# Designing a minibinder for Integrator complex subunit 4

The target is Integrator complex subunit 4 from Panpulmonata, possibly a single domain of it.

Target sequence: MAAKLKKRALAEFSYVVTEEPPQPVKKLRLIHQATPPVISLNLSSSNSPQETIFLLCKLEESMPIDKEGAEGIYNELVEHLIGERDSIVRCKIISLFARLALVPGFNTQLLADDLLNRLNSETSHKVLSQMLVSAKTVSQMFSPSSPYIQRFMRAAFKNVSNSDHQVRKSCLQLIGCLASCEQQRKDTPASPDWPVSIQEVLTRYISDEDPRVRCSAFEAMACII

Starting binder sequence: MITRKQLRELNEIIRKFAREASDLATPELRREIQFLLNQAEELLKSGSKKSTKEFRRLLRKIFKVLAKVFKREIDDDDDDDRFRRRRRR

A model of the two together, with the target as the first chain:
Amino acid sequence: MAAKLKKRALAEFSYVVTEEPPQPVKKLRLIHQATPPVISLNLSSSNSPQETIFLLCKLEESMPIDKEGAEGIYNELVEHLIGERDSIVRCKIISLFARLALVPGFNTQLLADDLLNRLNSETSHKVLSQMLVSAKTVSQMFSPSSPYIQRFMRAAFKNVSNSDHQVRKSCLQLIGCLASCEQQRKDTPASPDWPVSIQEVLTRYISDEDPRVRCSAFEAMACII
Amino acid sequence: MITRKQLRELNEIIRKFAREASDLATPELRREIQFLLNQAEELLKSGSKKSTKEFRRLLRKIFKVLAKVFKREIDDDDDDDRFRRRRRR
């Protein structure tokens, strides 16, 4: 009984978080010399959240794509989000933002600005958690000295005390990643806008009520040491 | 950058959690935690610059091992997790 529950909980946790590291696009390009068919996203034709998810999964399977394709897909995804109420669909779209950030030549700064803006206004815990997961991937595309590192850290600190354990977990994972970048900076950083030290924040959550949050806090501590 | 004073504070926190973690850990993880804590105690007494680097590396490893303990606790959780897909909605 306990061993079965263990394995199921871990598998479901891994699936939900979508933390797989990005794969190098260059190797895939070399394999696919022929021009692939143009992908039709056609989200406006969908009649249900399930159909929309199906289309988004088909898009994901057809990646990687070139810069121009990625820009077109990004614009379509952003347009669809304006009216989309279903949290599962919204989560899927936000996860695809992280995939687009990995496309060579894509305007990652534009995507980071958009994601930071969305983090300020999101009310769904599921979507907010996915935004923080995607933010971790997007933040890895910037140098340690980039002002985006500080902007993502501020967003993480704003959300780390959330009542939802998945949001807290995602924040701690992001904080750990960003703190590693801060330690690599060569210049004297400006005083950060957040009110407490990274160590103080992480220490607060190593005794969190939720074991997933505790695990993420310890992993994040390992990143800053 | 984490200072030596902060490393001492983290070591105190780790020792506090080691007691709690030992009840959740497998015998293998428990032995690994105890072995690492003993090594950390010896390095803490040294005070040299070189031992501070080694102490930092050791603490990083201890935090990773402790994270494994909580991952096993997650595995022990009920399979009623709301993130599991259902046939009905």
């Amino acid at each position: 009984m306990a061993a079965k529950l263990k394995k199921r909980a871990l598998a479901e946790f891994s699936y939900v978080v979508t933390e797989e590291p990005p794969q190098p696009v260059k190797k895939l390009r070399l394999i696919h010399q022929a021009t692939p068919p143009v992908i039709s996203l056609n989200l406006s034709s969908s009649n249900s959240p399930q159909e929309t998810i199906f289309l988004l999964c088909k898009l994901e399977e057809s990646m990687p794509i070139d810069k121009e394709g990625a820009e077109g897909i990004y614009n379509e995804l952003v347009e669809h989000l304006i009216g989309e109420r279903d949290s599962i669909v919204r989560c899927k779209i936000i996860s695809l933002f992280a995939r687009l950030a990995l496309v060579p030549g894509f305007n990652t700064q534009l995507l980071a600005d958009d994601l930071l803006n969305r983090l300020n206004s999101e009310t769904s815990h599921k979507v907010l958690s996915q935004m923080l997961v995607s933010a971790k991937t997007v933040s890895q595309m910037f140098s340690p000295s980039s002002p985006y590192i500080q902007r993502f850290m501020r967003a993480a600190f704003k959300n780390v005390s959330n009542s939802d354990h998945q949001v807290r977990k995602s924040c701690l994972q992001l904080i750990g990643c960003l703190a590693s970048c801060e330690q690599q900076r060569k210049d004297t950083p400006a005083s950060p806008d957040w009110p407490v030290s990274i160590q103080e924040v992480l220490t607060r959550y190593i005794s969190d009520e939720d074991p997933r949050v505790r695990c993420s806090a310890f992993e994040a501590m390992a990143c800053i040491i | 950058m984490i200072t030596r004073k902060q490393l001492r504070e983290l070591n105190e926190i780790i020792r506090k959690f080691a007691r709690e973690a030992s009840d959740l850990a497998t015998p293998e993880l428990r032995r690994e935690i105890q072995f690492l804590l003993n090594q950390a105690e010896e390095l803490l007494k040294s005070g040299s610059k070189k031992s501070t680097k080694e102490f930092r590396r050791l603490l990083r490893k201890i935090f990773k091992v402790l994270a494994k303990v909580f991952k096993r606790e997650i595995d022990d959780d009920d399979d009623d997790d709301r993130f599991r897909r259902r046939r009905r909605r």

Every structure and outcome described here is a computed prediction, and nothing has been measured.

## Round 1: R56F, F70Y, D78Y

With R56F, F70Y and D78Y, the binder ranks worse than the starting design. Before the changes, Arg56 and Phe70 of binder helix 3 both touch the target: Arg56 rests against its Ile225, and Phe70 against its Arg214, Cys215 and Phe218. Asp78, in a binder loop, has no lasting partner. The variant cannot be placed reliably on the target, so there are no new contacts to compare and no single change to blame. The starting design remains the running best.

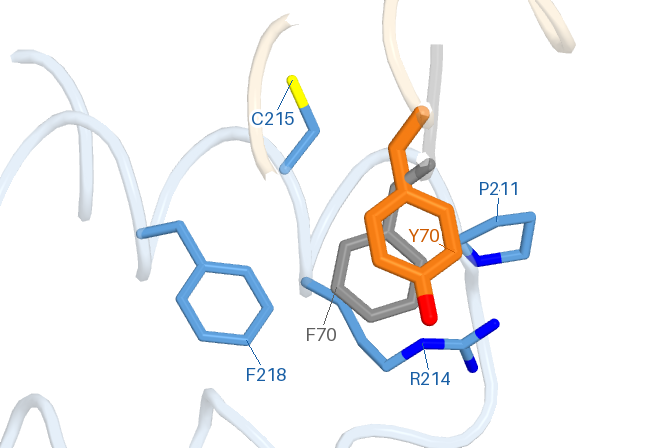
F70Y is shown beside the target's Pro211, Arg214, Cys215 and Phe218, with the old side chain gray, the new one orange and target residues blue. Each close-up shows one of several predicted models, with close polar atoms joined by dashes; the discussion ignores those that don't recur across predictions.

## Round 2: F17W, A67G, R84E

The combination F17W, A67G and R84E ranks lower, and is dropped. Phe17, on binder helix 1, starts out against the target's Ile206, Ser207 and Phe218. Ala67, on helix 3, meets the target's Glu219, while Arg84, on helix 4, makes no regular contact. Again the predicted placement is uncertain. Tryptophan may be too bulky for its site, or glycine may loosen helix 3, but both ideas are inferences from general chemistry.

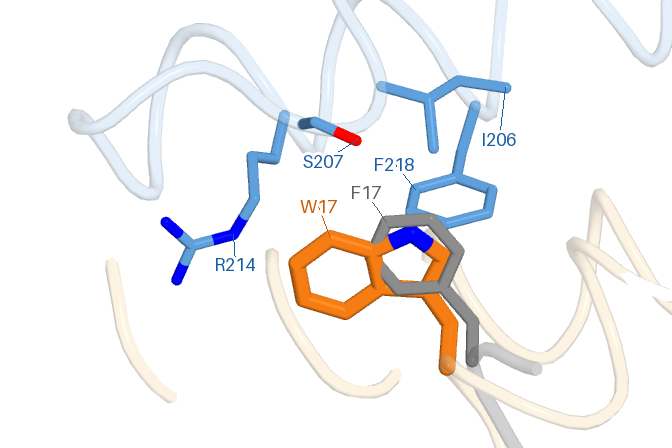
F17W is drawn with the target's Ile206, Ser207, Arg214 and Phe218.

## Round 3: F17L, E73D, D75E

F17L, E73D and D75E leave the ranking about level. Binder Leu17 keeps the hydrophobic contacts with the target's Ile206 and Phe218, giving up Ser207. In the loop after helix 3, the shorter Asp73 loses the salt bridge that Glu73 made to the target's Arg214, and position 75 stays unengaged. The binder shifts, bringing its Phe63 against the target's Ile206. Neither a ring at 17 nor that salt bridge appears essential, though new contacts may offset the losses. The starting design stays.

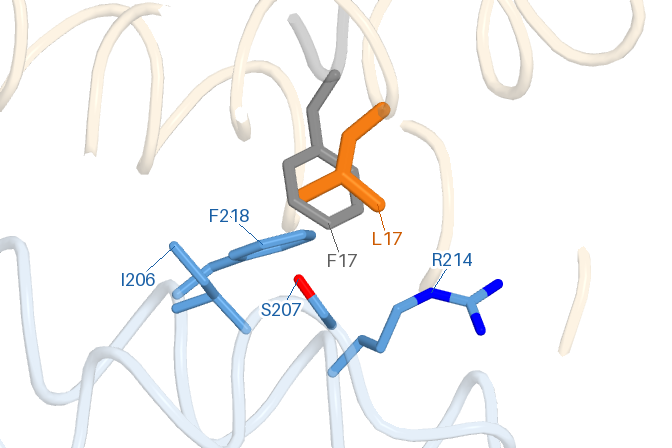
F17L appears among the target's Ile206, Ser207, Arg214 and Phe218.

## Round 4: L24E, R60K, F70Y

After L24E, R60K and F70Y, the modelled interface improves greatly. Leu24, on binder helix 1, had no steady partner, whereas Glu24 forms a salt bridge with the target's Arg214. Binder Lys60 does what arginine did, lying against the target's Ala222 and Ile225 and hydrogen bonding to the backbone of Ile225. Tyr70 preserves the phenylalanine's contacts and adds the target's Pro211. As the binder resettles, its Arg72 replaces Ile74 against the target's Pro211 and Arg212.

Charge pairing and broader ring contact are both plausible contributors. F70Y also appeared in round 1, however, so it does not guarantee a gain. All three changes enter the running best.

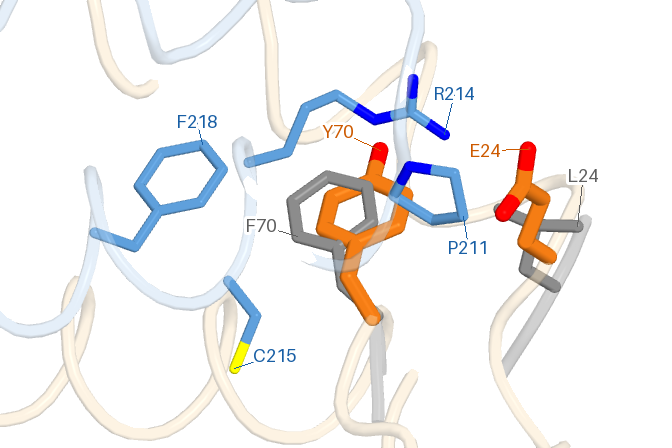
F70Y and L24E are shown with the target's Pro211, Arg214, Cys215 and Phe218.

## Round 5: Q6D, A67V, R85N

Adding Q6D, A67V and R85N gives a design that ranks worse. Binder Ala67 sat against the target's Phe218 and Glu219, but valine meets Cys215 instead. The binder moves, and its Glu24 loses the bridge to the target's Arg214. Asp6, on helix 1, only grazes the target's Gln199, and Asn85, on helix 4, gives up a faint touch on the target's Cys57. Valine's branched side chain may prevent helix 3 from sitting as before. The running best is unchanged.

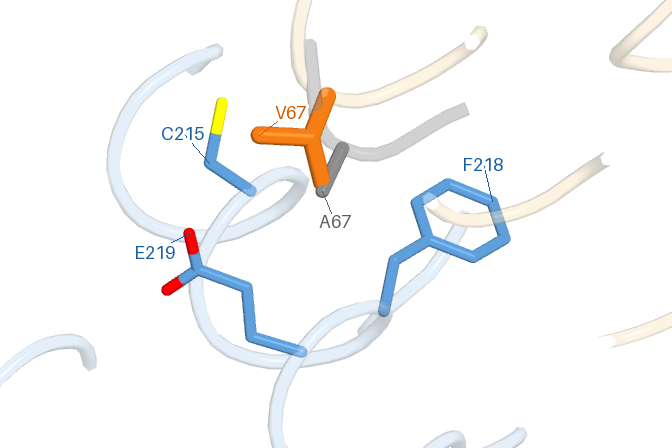
A67V is pictured next to the target's Cys215, Phe218 and Glu219.

## Round 6: E9I, L10E, E24K

The modelled interface deteriorates sharply with E9I, L10E and E24K, so none is kept. All lie on binder helix 1, and none of the new residues holds a target contact. Glu9 had brushed the target's Gln199, Leu10 had leaned on Gln199 and Ile225, and Glu24 had paired with Arg214. Lysine at 24 may be repelled by that arginine, and glutamate at 10 may be costly beside a nonpolar surface. This round cannot separate the two effects.

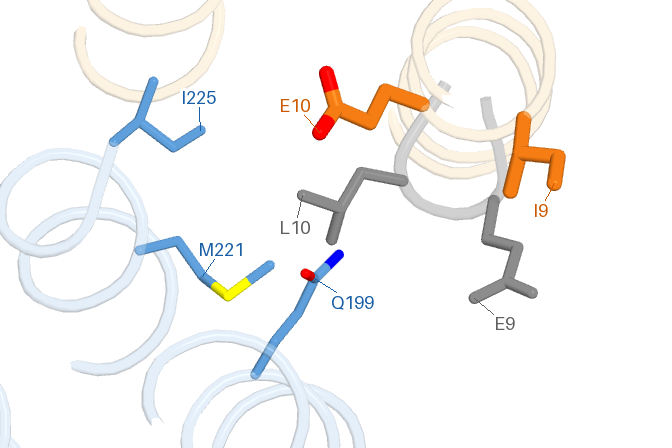
L10E and E9I are drawn with the target's Gln199, Met221 and Ile225.

## Round 7: Q6V, K60I, A67M

Q6V, K60I and A67M rank lower than the running best, which stands. Binder Ile60 still touches the target's Ile225, but loses the backbone hydrogen bond and the contact with Ala222; an isoleucine side chain has no donor to offer. Val6 merely skims the target's Gln199. Met67 adds the target's Cys215 to the alanine's partners, yet the binder shifts and its Tyr70 leaves the target's Pro211. A larger side chain may gain contact locally while displacing its neighbours.

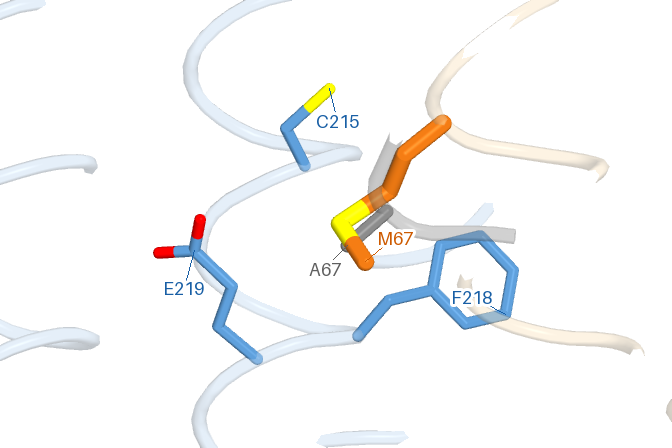
A67M is shown against the target's Cys215, Phe218 and Glu219.

## Round 8: L10G, R85E

With L10G and R85E, the ranking is essentially unchanged. Binder Gly10 loses the leucine's contacts with the target's Gln199 and Ile225, and Glu85 no longer grazes the target's Cys57. A hydrogen bond from binder Asp78 to the target's Gln166 also goes. Leu10 therefore seems dispensable, which suggests that the drop in round 6 involved more than losing its packing. Neither change is carried forward.

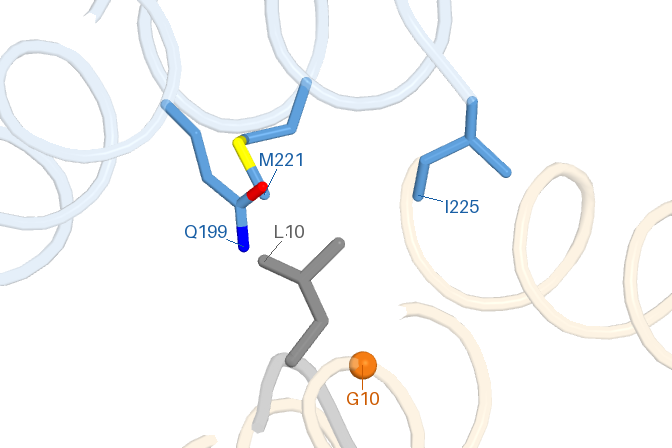
L10G is viewed with the target's Gln199, Met221 and Ile225.

## Round 9: Q6E, A21H

The design ranks higher with Q6E and A21H, and both join the running best. Neither helix 1 position had a regular partner. Now binder Glu6 lightly touches the target's Gln199, as aspartate and valine did, while His21 remains free. In the shifted complex, binder Ile2 meets the target's Ile224, and binder Ile13 its Thr203. The changed residues' own contacts do not explain the gain. Notably, the bridge from binder Glu24 to the target's Arg214 disappears, so it is not required for a higher rank.

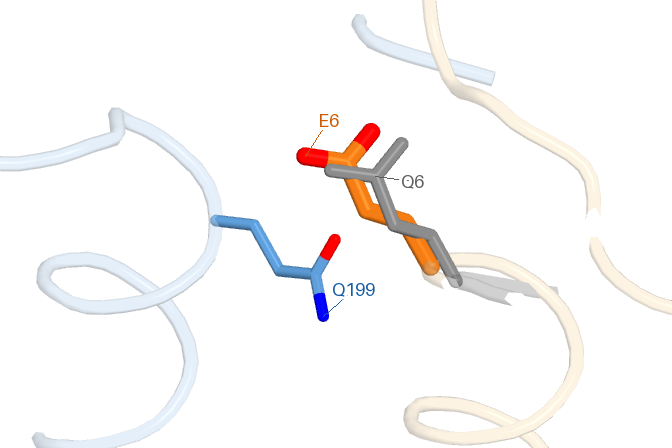
Q6E is shown near the target's Gln199.

## Round 10: L66G, A67V, K71E

L66G, A67V and K71E together rank far worse and are set aside. Glycine at binder position 66 removes the leucine's contact with the target's Phe218 and may weaken helix 3. Val67 presses on the target's Cys215, Phe218 and Glu219, which alanine only skimmed in the running best. Just past the helix, binder Glu71 retains little of the lysine's contact with the target's Cys215 and puts negative charge in the vicinity of Glu219. Lost packing, crowding and repulsion could each contribute.

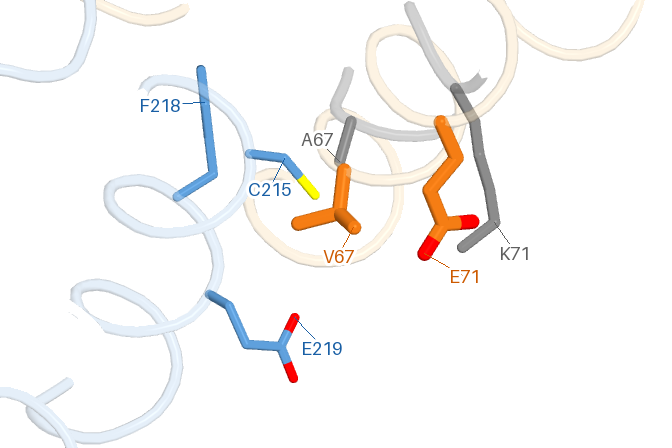
A67V and K71E are shown with the target's Cys215, Phe218 and Glu219, with the old binder laid onto the new pose.

## Round 11: F17V, Y70E

Under F17V and Y70E, the modelled interface deteriorates. Binder Val17 still reaches the target's Ile206 and Phe218. Glu70 keeps all the tyrosine's partners and even adds a salt bridge to the target's Arg214. The contact pattern alone does not account for the decline. Perhaps the smaller side chains cover this largely nonpolar surface less fully, or partly burying a charge costs more than the bridge returns. The running best keeps both rings.

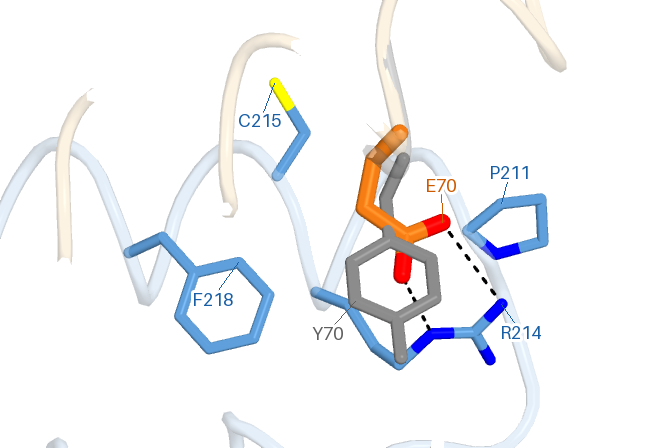
Y70E is drawn among the target's Pro211, Arg214, Cys215 and Phe218.

## Round 12: E9R, R31E, F63L

E9R, R31E and F63L yield a design that ranks better and becomes the running best. Binder Arg9 loses a marginal touch on the target's Gln199, and position 31, on helix 2, has no steady contact before or after. Leu63, on helix 3, meets the same target residues as phenylalanine: Phe218, Met221, Ala222 and Ile225. With the binder repositioned, its Lys60 gains a hydrogen bond to the backbone of the target's Ala222. The smaller leucine may let the helix seat better, although the charge swaps could also matter.

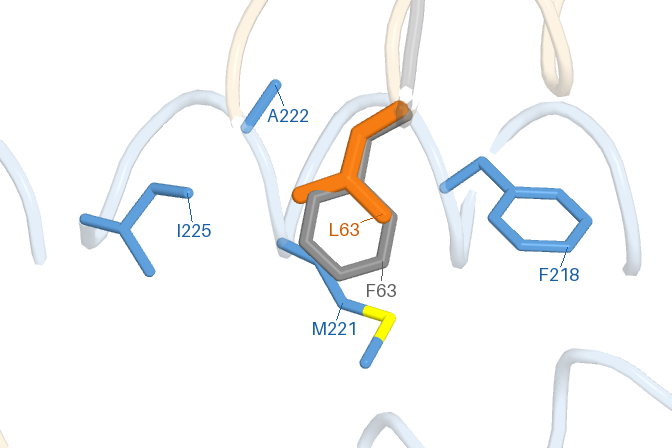
F63L is pictured with the target's Phe218, Met221, Ala222 and Ile225.

## Round 13: A67K, Y70W, D77Y

A design carrying A67K, Y70W and D77Y ranks much lower. Binder Lys67 forms a salt bridge with the target's Glu219 and touches Cys215. Tyr77, in the binder loop, trades a faint contact with the target's Gln166 for packing on Asp210, Pro211 and Arg212 and a hydrogen bond to the backbone of Glu209. But binder Trp70 lacks the tyrosine's contact with the target's Phe218, and Lys60 loses its backbone hydrogen bonds. The added bulk probably pushes helix 3 out of position. The running best holds.

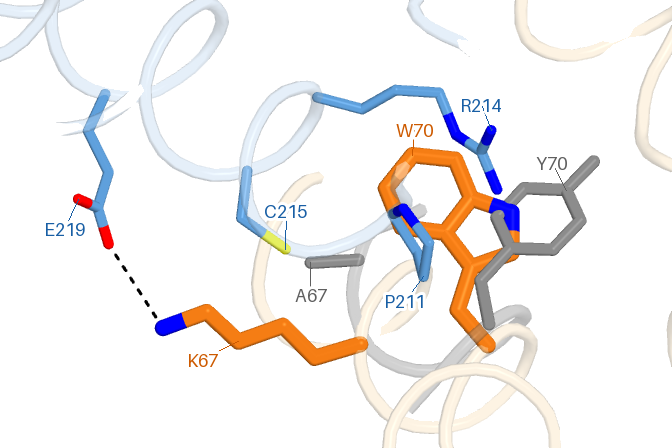
Y70W and A67K appear with the target's Pro211, Arg214, Cys215 and Glu219, with the old binder laid onto the new pose.

## Round 14: M1L, K60L, A67R

M1L, K60L and A67R make the modelled interface deteriorate markedly, and are discarded. At the binder's N-terminus, Leu1 sits more firmly on the target's Gln183 than methionine did. Leu60 still lies against the target's Ala222 and Ile225 but no longer hydrogen bonds to their backbone. Arg67 spreads from the target's Glu219 onto Cys215 and Phe218, while binder Lys71 loses Cys215 and its salt bridge to Glu219. As in round 7, a nonpolar residue at 60 accompanies a large one at 67, so their effects remain entangled.

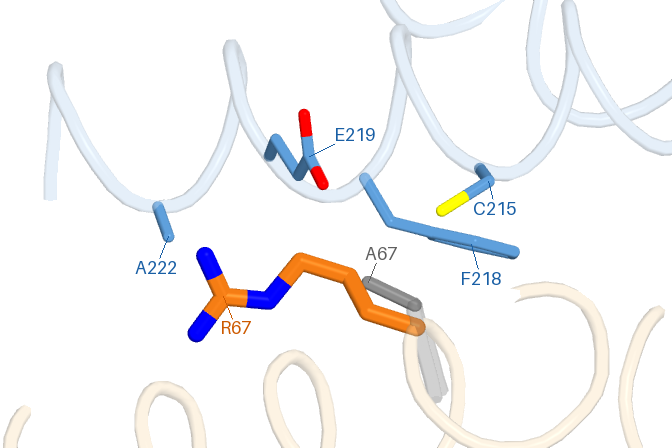
A67R is shown with the target's Cys215, Phe218, Glu219 and Ala222.

## Round 15: I13Q, L66Q, K71L

With I13Q, L66Q and K71L, the binder ranks worse, and the running best is retained. Binder Ile13 rested on the target's Thr203, whereas glutamine only brushes Thr203 and Gln199. Gln66 still meets the target's Phe218, though a polar amide probably suits that ring less well than leucine. Binder Leu71 loses both the contact with the target's Cys215 and the salt bridge to Glu219. Each change plausibly weakens a chemical match.

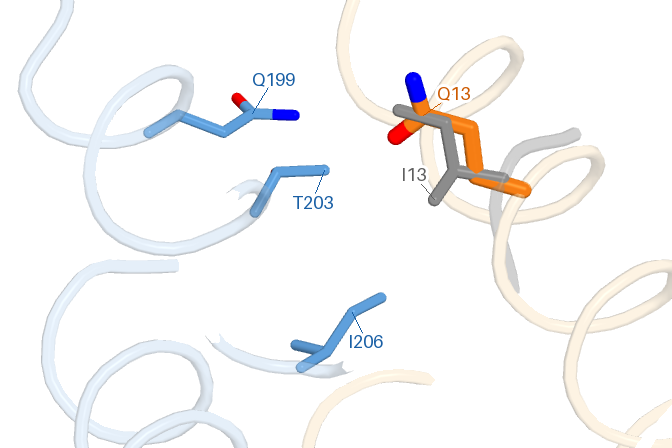
I13Q is drawn beside the target's Gln199, Thr203 and Ile206.

## What the predictions favor

The best design overall comes from round 12 and carries Q6E, E9R, A21H, L24E, R31E, R60K, F63L and F70Y. It ranks far better than the start, with a confidently predicted interface.

Final binder sequence: MITRKELRRLNEIIRKFAREHSDEATPELREEIQFLLNQAEELLKSGSKKSTKEFRRLLKKILKVLAKVYKREIDDDDDDDRFRRRRRR

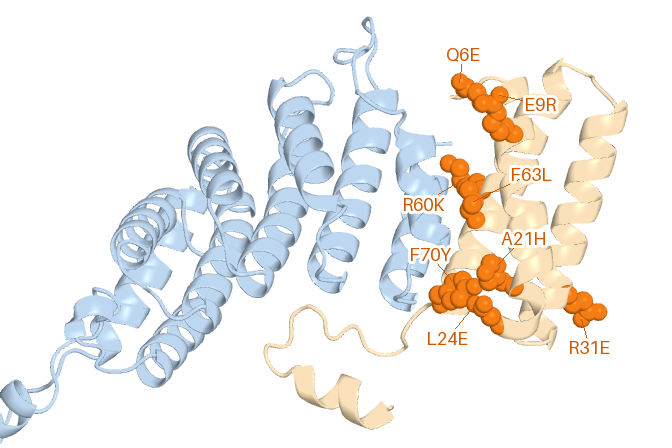
The whole final complex is shown with the target pale blue, the binder pale orange and the side chains that differ from the start as orange spheres.

Because changes came in groups, these preferences are inferences. The predictions favor hydrophobic side chains around the target's Phe218, supplied by binder Phe17, Leu63, Leu66 and Tyr70. Leucine appears tolerable at 17, while tyrosine at 70 also covers the target's Pro211, Arg214 and Cys215. Binder Ile13 adds packing on the target's Thr203, whereas Leu10 seems less important.

Around this core, the predictions favor a hydrogen bond donor such as lysine at binder position 60, facing the backbone of the target's Ala222 and Ile225, and lysine at 71 to pair with the target's Glu219. Binder position 67 is best left as alanine, since every variant that replaced it ranked lower.

They disfavor nonpolar replacements at 60, loss of the leucine at 66 or the positive charge at 71, and tryptophan at 17 or 70. Above all, avoid adding bulk or a salt bridge at the expense of how helix 3 sits on the target.